# Substitutions in a nanobody against a Colletotrichum endoglucanase

The target was xyloglucan-specific endo-beta-1,4-glucanase A from Colletotrichum.

Target sequence: MQFSSYLVSAMLAVTAVASPTPVSIDKRATKMCDAFGSVATGGFTIYHNNWGASKATSGSQCTTFESLKSGSVAWSTSWTWAGGQGQVKSYSNVALEKVNKQLSAVKSIPSKWTWSYTGSSIVADVAYDLWLAPSVGANNKYEIMIWLGALGGAGPISSTGKTIDTPTIAGTKWSLYSGPNGDTTVYSFVAPSQIKSFNGDLNLFFTYLTSKQGVAKTNVITSLQAGTEPFSGTNAVFKTSAYTLTVQ

Starting nanobody (VHH), numbered sequentially along the chain: QLQLQESGPGLVKPSETLSLTCTVSGGSIKGYRSIWGWIRQPPGKGLEWIGHIADGVYPLYNPSLENRVTISVDTSKNQFSLKLSSVTAADTAVYYCARFGPHHSDIPTGNPTYRGQGTLVTVSS

In silico complex, binder last:
Amino acid sequence: MQFSSYLVSAMLAVTAVASPTPVSIDKRATKMCDAFGSVATGGFTIYHNNWGASKATSGSQCTTFESLKSGSVAWSTSWTWAGGQGQVKSYSNVALEKVNKQLSAVKSIPSKWTWSYTGSSIVADVAYDLWLAPSVGANNKYEIMIWLGALGGAGPISSTGKTIDTPTIAGTKWSLYSGPNGDTTVYSFVAPSQIKSFNGDLNLFFTYLTSKQGVAKTNVITSLQAGTEPFSGTNAVFKTSAYTLTVQ
Amino acid sequence: QLQLQESGPGLVKPSETLSLTCTVSGGSIKGYRSIWGWIRQPPGKGLEWIGHIADGVYPLYNPSLENRVTISVDTSKNQFSLKLSSVTAADTAVYYCARFGPHHSDIPTGNPTYRGQGTLVTVSS
Repeated sequence: MQFSSYLVSAMLAVTAVASPTPVSIDKRATKMCDAFGSVATGGFTIYHNNWGASKATSGSQCTTFESLKSGSVAWSTSWTWAGGQGQVKSYSNVALEKVNKQLSAVKSIPSKWTWSYTGSSIVADVAYDLWLAPSVGANNKYEIMIWLGALGGAGPISSTGKTIDTPTIAGTKWSLYSGPNGDTTVYSFVAPSQIKSFNGDLNLFFTYLTSKQGVAKTNVITSLQAGTEPFSGTNAVFKTSAYTLTVQ
Repeated sequence: QLQLQESGPGLVKPSETLSLTCTVSGGSIKGYRSIWGWIRQPPGKGLEWIGHIADGVYPLYNPSLENRVTISVDTSKNQFSLKLSSVTAADTAVYYCARFGPHHSDIPTGNPTYRGQGTLVTVSS
């Protein structure tokens, strides 16, 4: 059995190719335009995550780490995606990984997220994407999405096309949807209107699920992600000007 | 529990096509936002993402390999495959098939949560 470890997230300085023309490289900004790439910052990782790009008939996306100031991350992603109607092209996100804490042991998950979107004909969501497994090292069993924005008629996974509940959590009345995705169950809390400056305790969503939807408190948080799922749009810019999340 | 198993020849001659199959059991390769792919590890080097297929029909390839690589799915057999054409000694590696989630961040880190045990493919005359 061969074990190996792979150290990831090297940023490459592009040098001049066989042409006599020199290439100028800007090392101040971390910008990712390939299919994948990541930047580690302040205990978070920012992912480009162009996983579904081939669903588009045309387009591109670049994701940029902007800054880390006092634990608050700023980042952006600029994109155009045509075709593949109704299909997600990517999930550029900021992630806290390997959380590995049982829901029963979590006191709170305070998070702040300030974001904006510009561009034309945008169909996208802006969402937290939170993952639970039955135990450390087990496959994820639940995906919890918290949609702060549903632009252009984007909608979540749903078995019935109808809400299963409309709970009030963190001062907002959410439309809750549920449906399978492969071997996981997805719960999607959709805000009634865009929440461009969120400040709340994400653990309240877990407390609702454990009390009302049969999610066991023994489930373990594996990762906590926040980002955007583009479906289509032109010259779109998603900007996170401030993002914090801690697990207490 | 989901299991992935690579199969195919362990020895391929230079200029020929490397062909591998991944058989998936304990779960379906069908599914929205499902990603099935291939990674490899050349001797003494790190893991390299080869490519994947999203939702069974949308391939995406490593740009360094895209002229030589094809990934396809056979849903009737619950399998997906890799073809890498015009191989050279540089393509000698342990090849792994894997499942990635659309929101998991291990692509292209090459350390997916679900992968097979790997199969050594040697390119040699």

All structures and outcomes below were predicted by a structural model, and none was verified by measurement.

(1) H52M, in the binder's CDR2, scored about level with the starting design, which remained the incumbent. The histidine had rested against target F36 and W51 and formed a hydrogen bond to the W51 backbone. Methionine kept only the F36 contact, which suggested that the interactions with W51 from this position were dispensable.

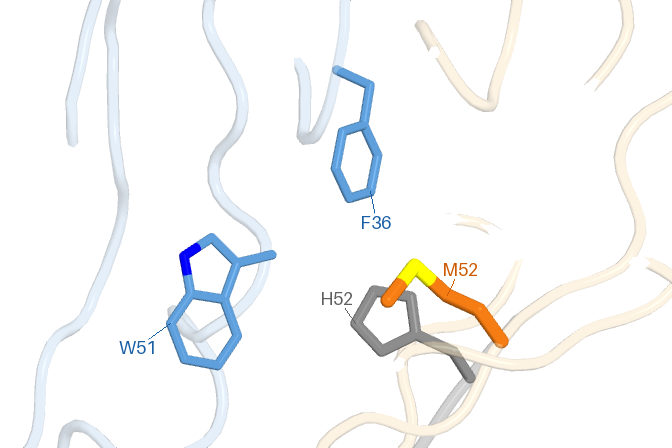
H52M is shown beside target F36 and W51, with the old side chain in gray, the new one in orange and target residues in blue. These views use one predicted model apiece and draw its polar contacts as dashes; the text follows the consensus of the predictions, so the two can differ.

(2) The CDR3 substitution Y114S made no appreciable difference to the score and was not kept. Tyrosine had packed against target N139, whereas serine hydrogen-bonded to it. The binder also shifted, and its Y58 lost a backbone hydrogen bond to target S54. An aromatic ring did not appear necessary at position 114.

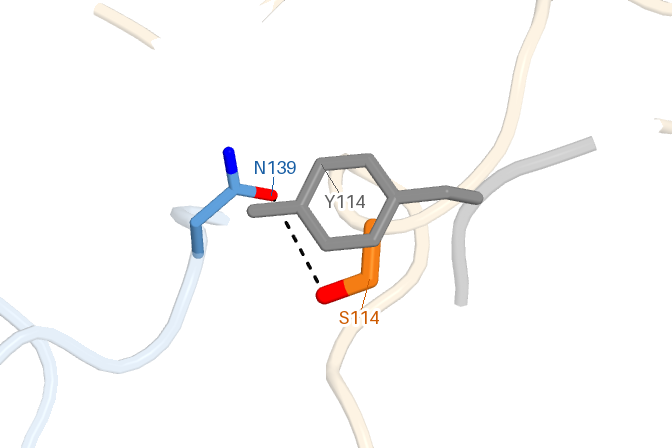
Y114S is shown with target N139.

(3) With S105L, also in CDR3, the design was about as likely to bind as the incumbent, by the model, and serine was retained. Serine had lain against target Y47, while leucine reached target F36 and W51 instead. The hydrophobic side chain thus traded one aromatic surface for another without evident benefit.

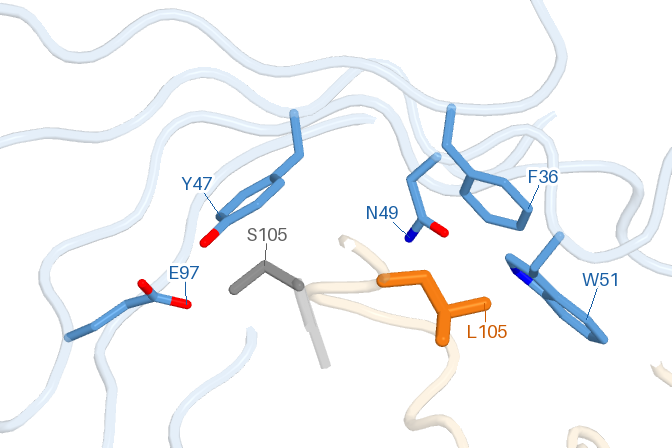
S105L is shown with target F36, Y47, N49, W51 and E97.

(4) S105N scored above the incumbent and was carried forward. Asparagine preserved the contact with target Y47 and, as the pose adjusted, added hydrogen bonds to N93 and E97 on a target strand. An amide can both donate and accept hydrogen bonds, and the gain probably came from engaging polar groups that neither serine nor leucine had bonded to.

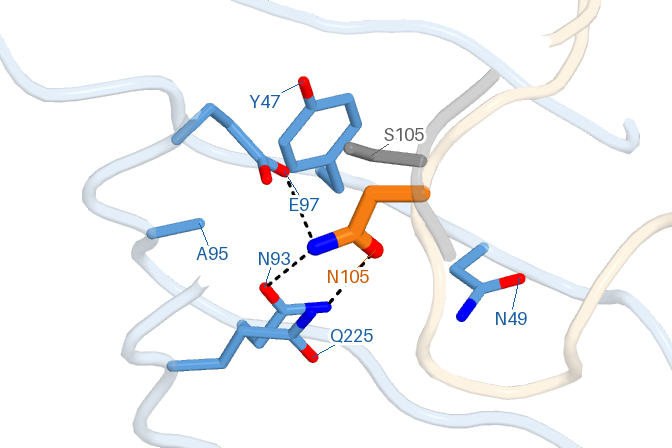
S105N is shown among target residues including Y47, N93 and E97.

(5) A54K, in CDR2, was far inferior by the score and was discarded. The alanine methyl group had sat against target W51. With lysine, the model could not place the binder reliably, so no new contacts could be described. A long, charged side chain may not have fitted so close to the tryptophan, and the nearby target K55 may have repelled it.

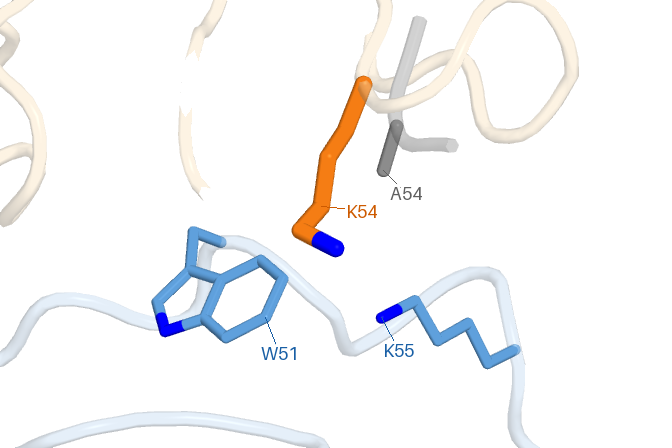
A54K is shown with target W51 and K55.

(6) The CDR1 substitution I35F scored far below the incumbent. Isoleucine had also packed against target W51, and the phenylalanine variant yielded no dependable binding arrangement. Since both residues are hydrophobic, the likely difficulty was the size and shape of the rigid ring.

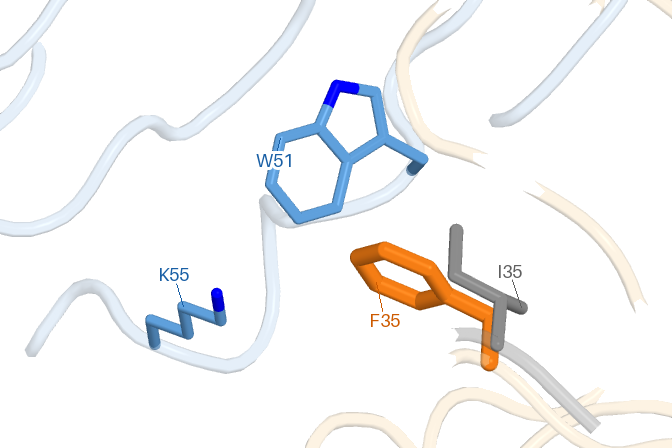
I35F is shown with target W51 and K55.

(7) R33L, in CDR1, left the score essentially unchanged, and the incumbent stood. Arginine had contacted target W51 and formed salt bridges with target E143 and E229. Leucine gave up the charge pairing, stayed against W51 and added a contact with target N181. Either the salt bridges contributed little overall or the new packing offset their loss.

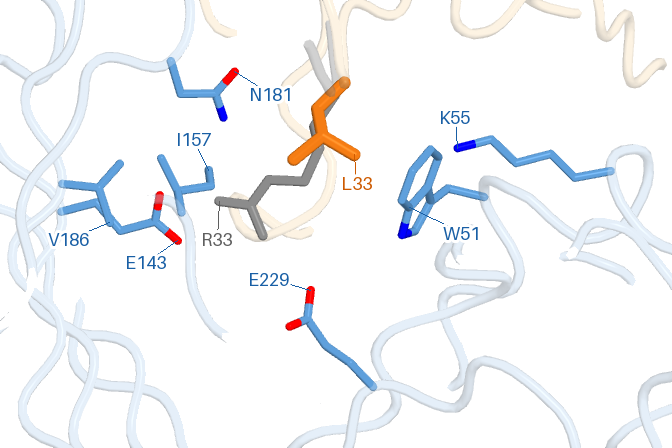
R33L is shown among target residues including W51, E143, N181 and E229.

(8) L60I, in CDR2, made the design less likely to bind, by the model, and was not adopted. Leucine had leaned on S54, in a helix of the target, but with isoleucine the placement of the binder became uncertain. Isoleucine branches closer to the backbone, which may have disturbed the loop, although no contacts were available to support that explanation.

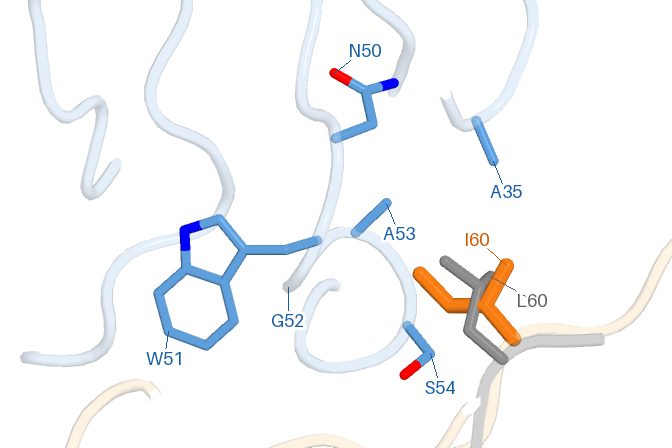
L60I is shown with target A35 and the stretch from N50 to S54.

(9) N105D, in CDR3, scored below the incumbent. The binder moved, the hydrogen bonds to target N93 and E97 disappeared, and aspartate only grazed target Y47. Aspartate has nearly the shape of asparagine but carries a negative charge and lacks the amide donor, which plausibly suited it poorly to a site containing the acidic E97.

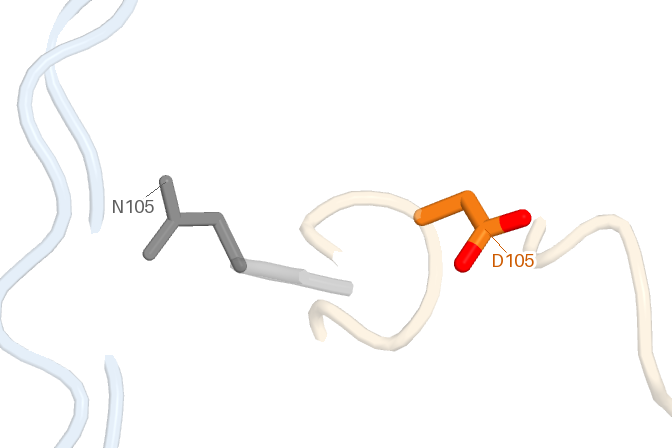
N105D is shown with the old binder laid onto the new pose and no target residue drawn.

(10) By the score, N105Q was inferior to the incumbent, so asparagine stayed. In a shifted pose, glutamine packed against target Y47 and N49, kept the bond to target N93 and bonded to target Q225 in place of E97. Binder D106 also gained a hydrogen bond to target S38 and contact with Y47. These ample contacts did not explain the decline, though the longer, more flexible side chain may have fitted less comfortably.

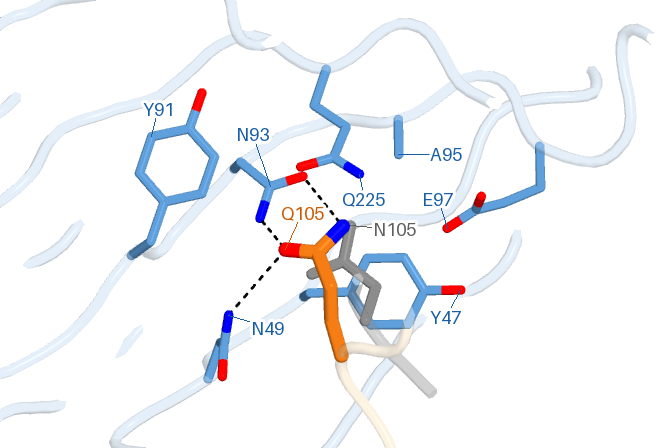
N105Q is shown among target residues including Y47, N49, N93, E97 and Q225.

(11) T113D, in CDR3, scored far above the incumbent and was carried forward with S105N. Threonine had made only marginal contact with N139, in a target loop, whereas aspartate packed against it and formed a backbone hydrogen bond with it. As the pose changed, binder H103 gained a hydrogen bond to target N140, binder D106 settled against target Y47, and binder L60 left target S54. No salt bridge to D113 appeared, so the benefit may have come from closer seating of CDR3 rather than from charge pairing.

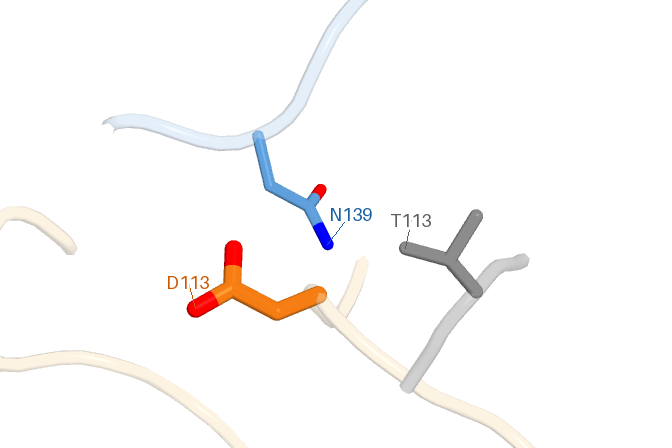
T113D is shown beside target N139, with the old binder laid onto the new pose.

(12) The CDR3 substitution P108V left the design much less likely to bind, by the model, and was dropped. Both proline and valine lay against target F36. Elsewhere, binder R33, W49 and L60 gained contacts with target I157, A35 and S54, respectively, while binder H103 lost its bond to target N140. The contacts did not readily account for so large a decline. Proline restricts the backbone, and it may have held CDR3 in a favorable shape.

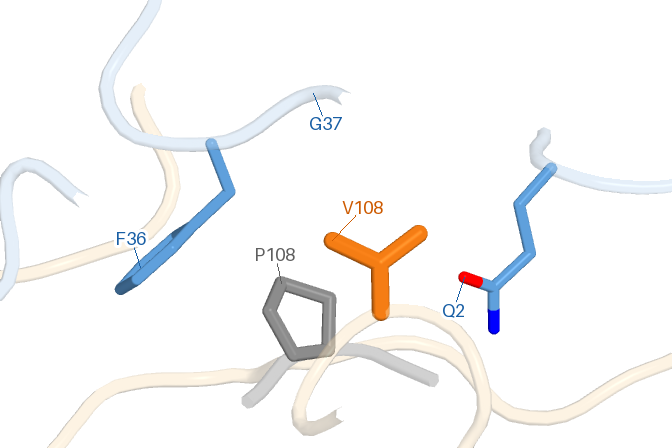
P108V is shown with target Q2, F36 and G37.

(13) N105G was far inferior to the incumbent by the score. Asparagine had by now been hydrogen-bonding to target N49, N93 and E97, whereas glycine merely brushed target F36, G37, Y47 and N49. In the altered pose, binder P102 moved from target W131 to N49 and W51, and binder W49 reached target A35. Binder P108 and D113 lost their packing against target F36 and N139, respectively. Removing the side chain probably both cost CDR3 an anchor and loosened the loop.

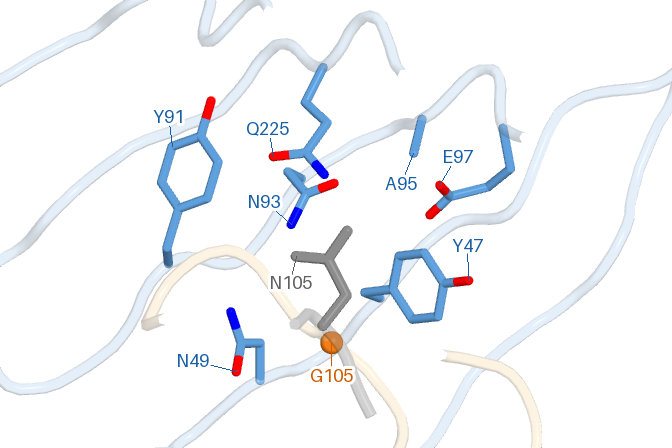
N105G is shown among target residues including Y47, N49, N93 and E97.

(14) N105H scored far below the incumbent. Histidine kept the contact with target Y47 and the bond to target E97, but not the bonds to N49 and N93. The binder shifted, separating its D106 from target Y47 and its P108 from target F36, and breaking the bond from its H103 to target N140. The bulkier ring apparently could not reproduce the bonding geometry of the amide, so polarity alone seemed insufficient here.

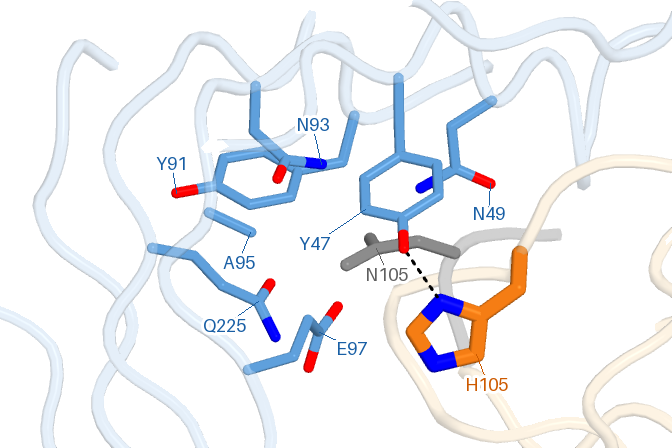
N105H is shown among target residues including Y47, N49, N93 and E97.

(15) With P102Y, in CDR3, binding became far less likely, by the model, and proline was retained. Proline had rested on target W131. Tyrosine instead packed against target W51 and made a backbone hydrogen bond with it, while binder H103 lost its bond to target N140. As at position 108, new contacts may have failed to compensate for the loss of a proline that shaped the loop.

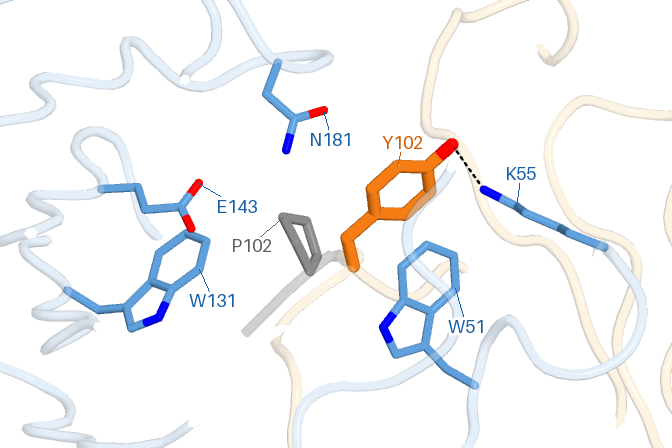
P102Y is shown with target W51, K55, W131, E143 and N181.

(16) A54Y, in CDR2, scored far below the incumbent. Where alanine had fitted against target W51, tyrosine left the model without a trustworthy placement for the binder. This step echoed the lysine result with an uncharged residue, pointing to bulk as the likely shared problem.

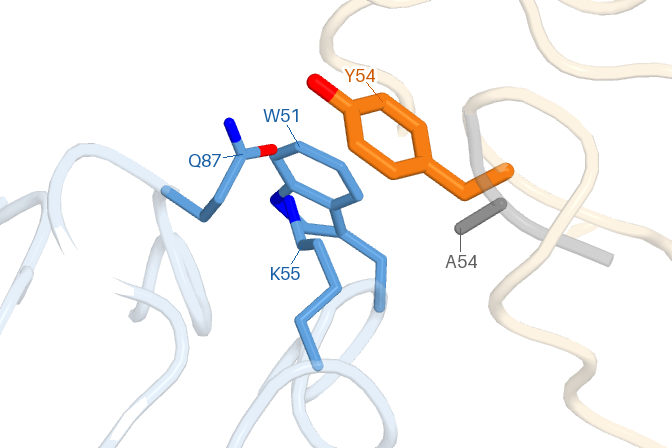
A54Y is shown with target W51, K55 and Q87.

(17) S34L, in CDR1, was superior by the score and became the incumbent. Serine had made no consistent contact with the target, whereas leucine reached G182 in a target loop. Glycine leaves its backbone exposed, and covering that surface with a nonpolar side chain plausibly supplied the gain. Binder N105 also exchanged its hydrogen bond to target E97 for one to Q225, suggesting that E97 was not an essential partner.

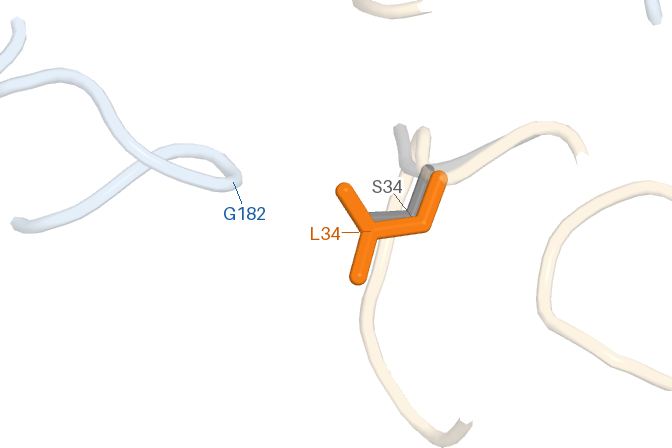
S34L is shown with target G182.

The highest-ranked design in the series combined S34L, S105N and T113D. It scored far above the starting design, and its interface was predicted with confidence.

Final nanobody: QLQLQESGPGLVKPSETLSLTCTVSGGSIKGYRLIWGWIRQPPGKGLEWIGHIADGVYPLYNPSLENRVTISVDTSKNQFSLKLSSVTAADTAVYYCARFGPHHNDIPTGNPDYRGQGTLVTVSS

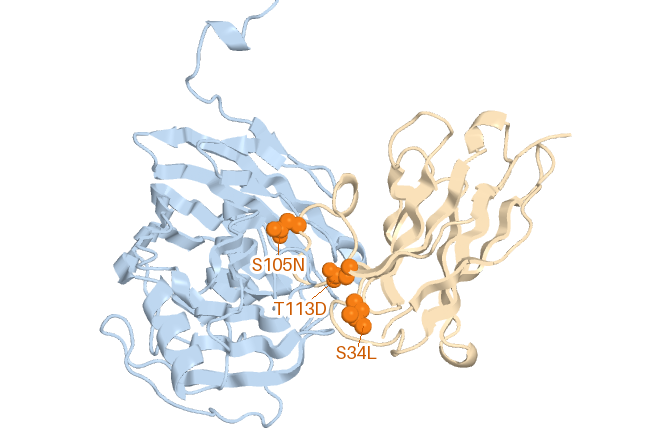
The whole final complex is shown with the target in pale blue, the binder in pale orange and the side chains that differ from the start as orange spheres.

Overall, the predictions favored a binder that fitted closely around the target's aromatic residues. Binder R33, I35 and A54 surrounded target W51, binder W49, H52, I107 and P108 covered target F36, and binder P102 and H103 lay against target W131. Binder Y58 and P59 bonded through the backbone to target S54, and salt bridges joined binder D55 to target K55 and binder R99 to target D183, although these positions were not varied.

The model preferred asparagine at binder position 105, where a short amide could lie against target Y47 and bond to target N93 and its polar neighbors. It also favored aspartate over threonine at 113, beside target N139, and leucine over serine at 34, against target G182. Positions 33, 52 and 114 each tolerated the one substitution tried. The predictions argued against larger side chains at 35 and 54, isoleucine in place of leucine at 60, replacement of the prolines at 102 and 108, and an acidic, longer, ring-shaped or absent side chain at 105.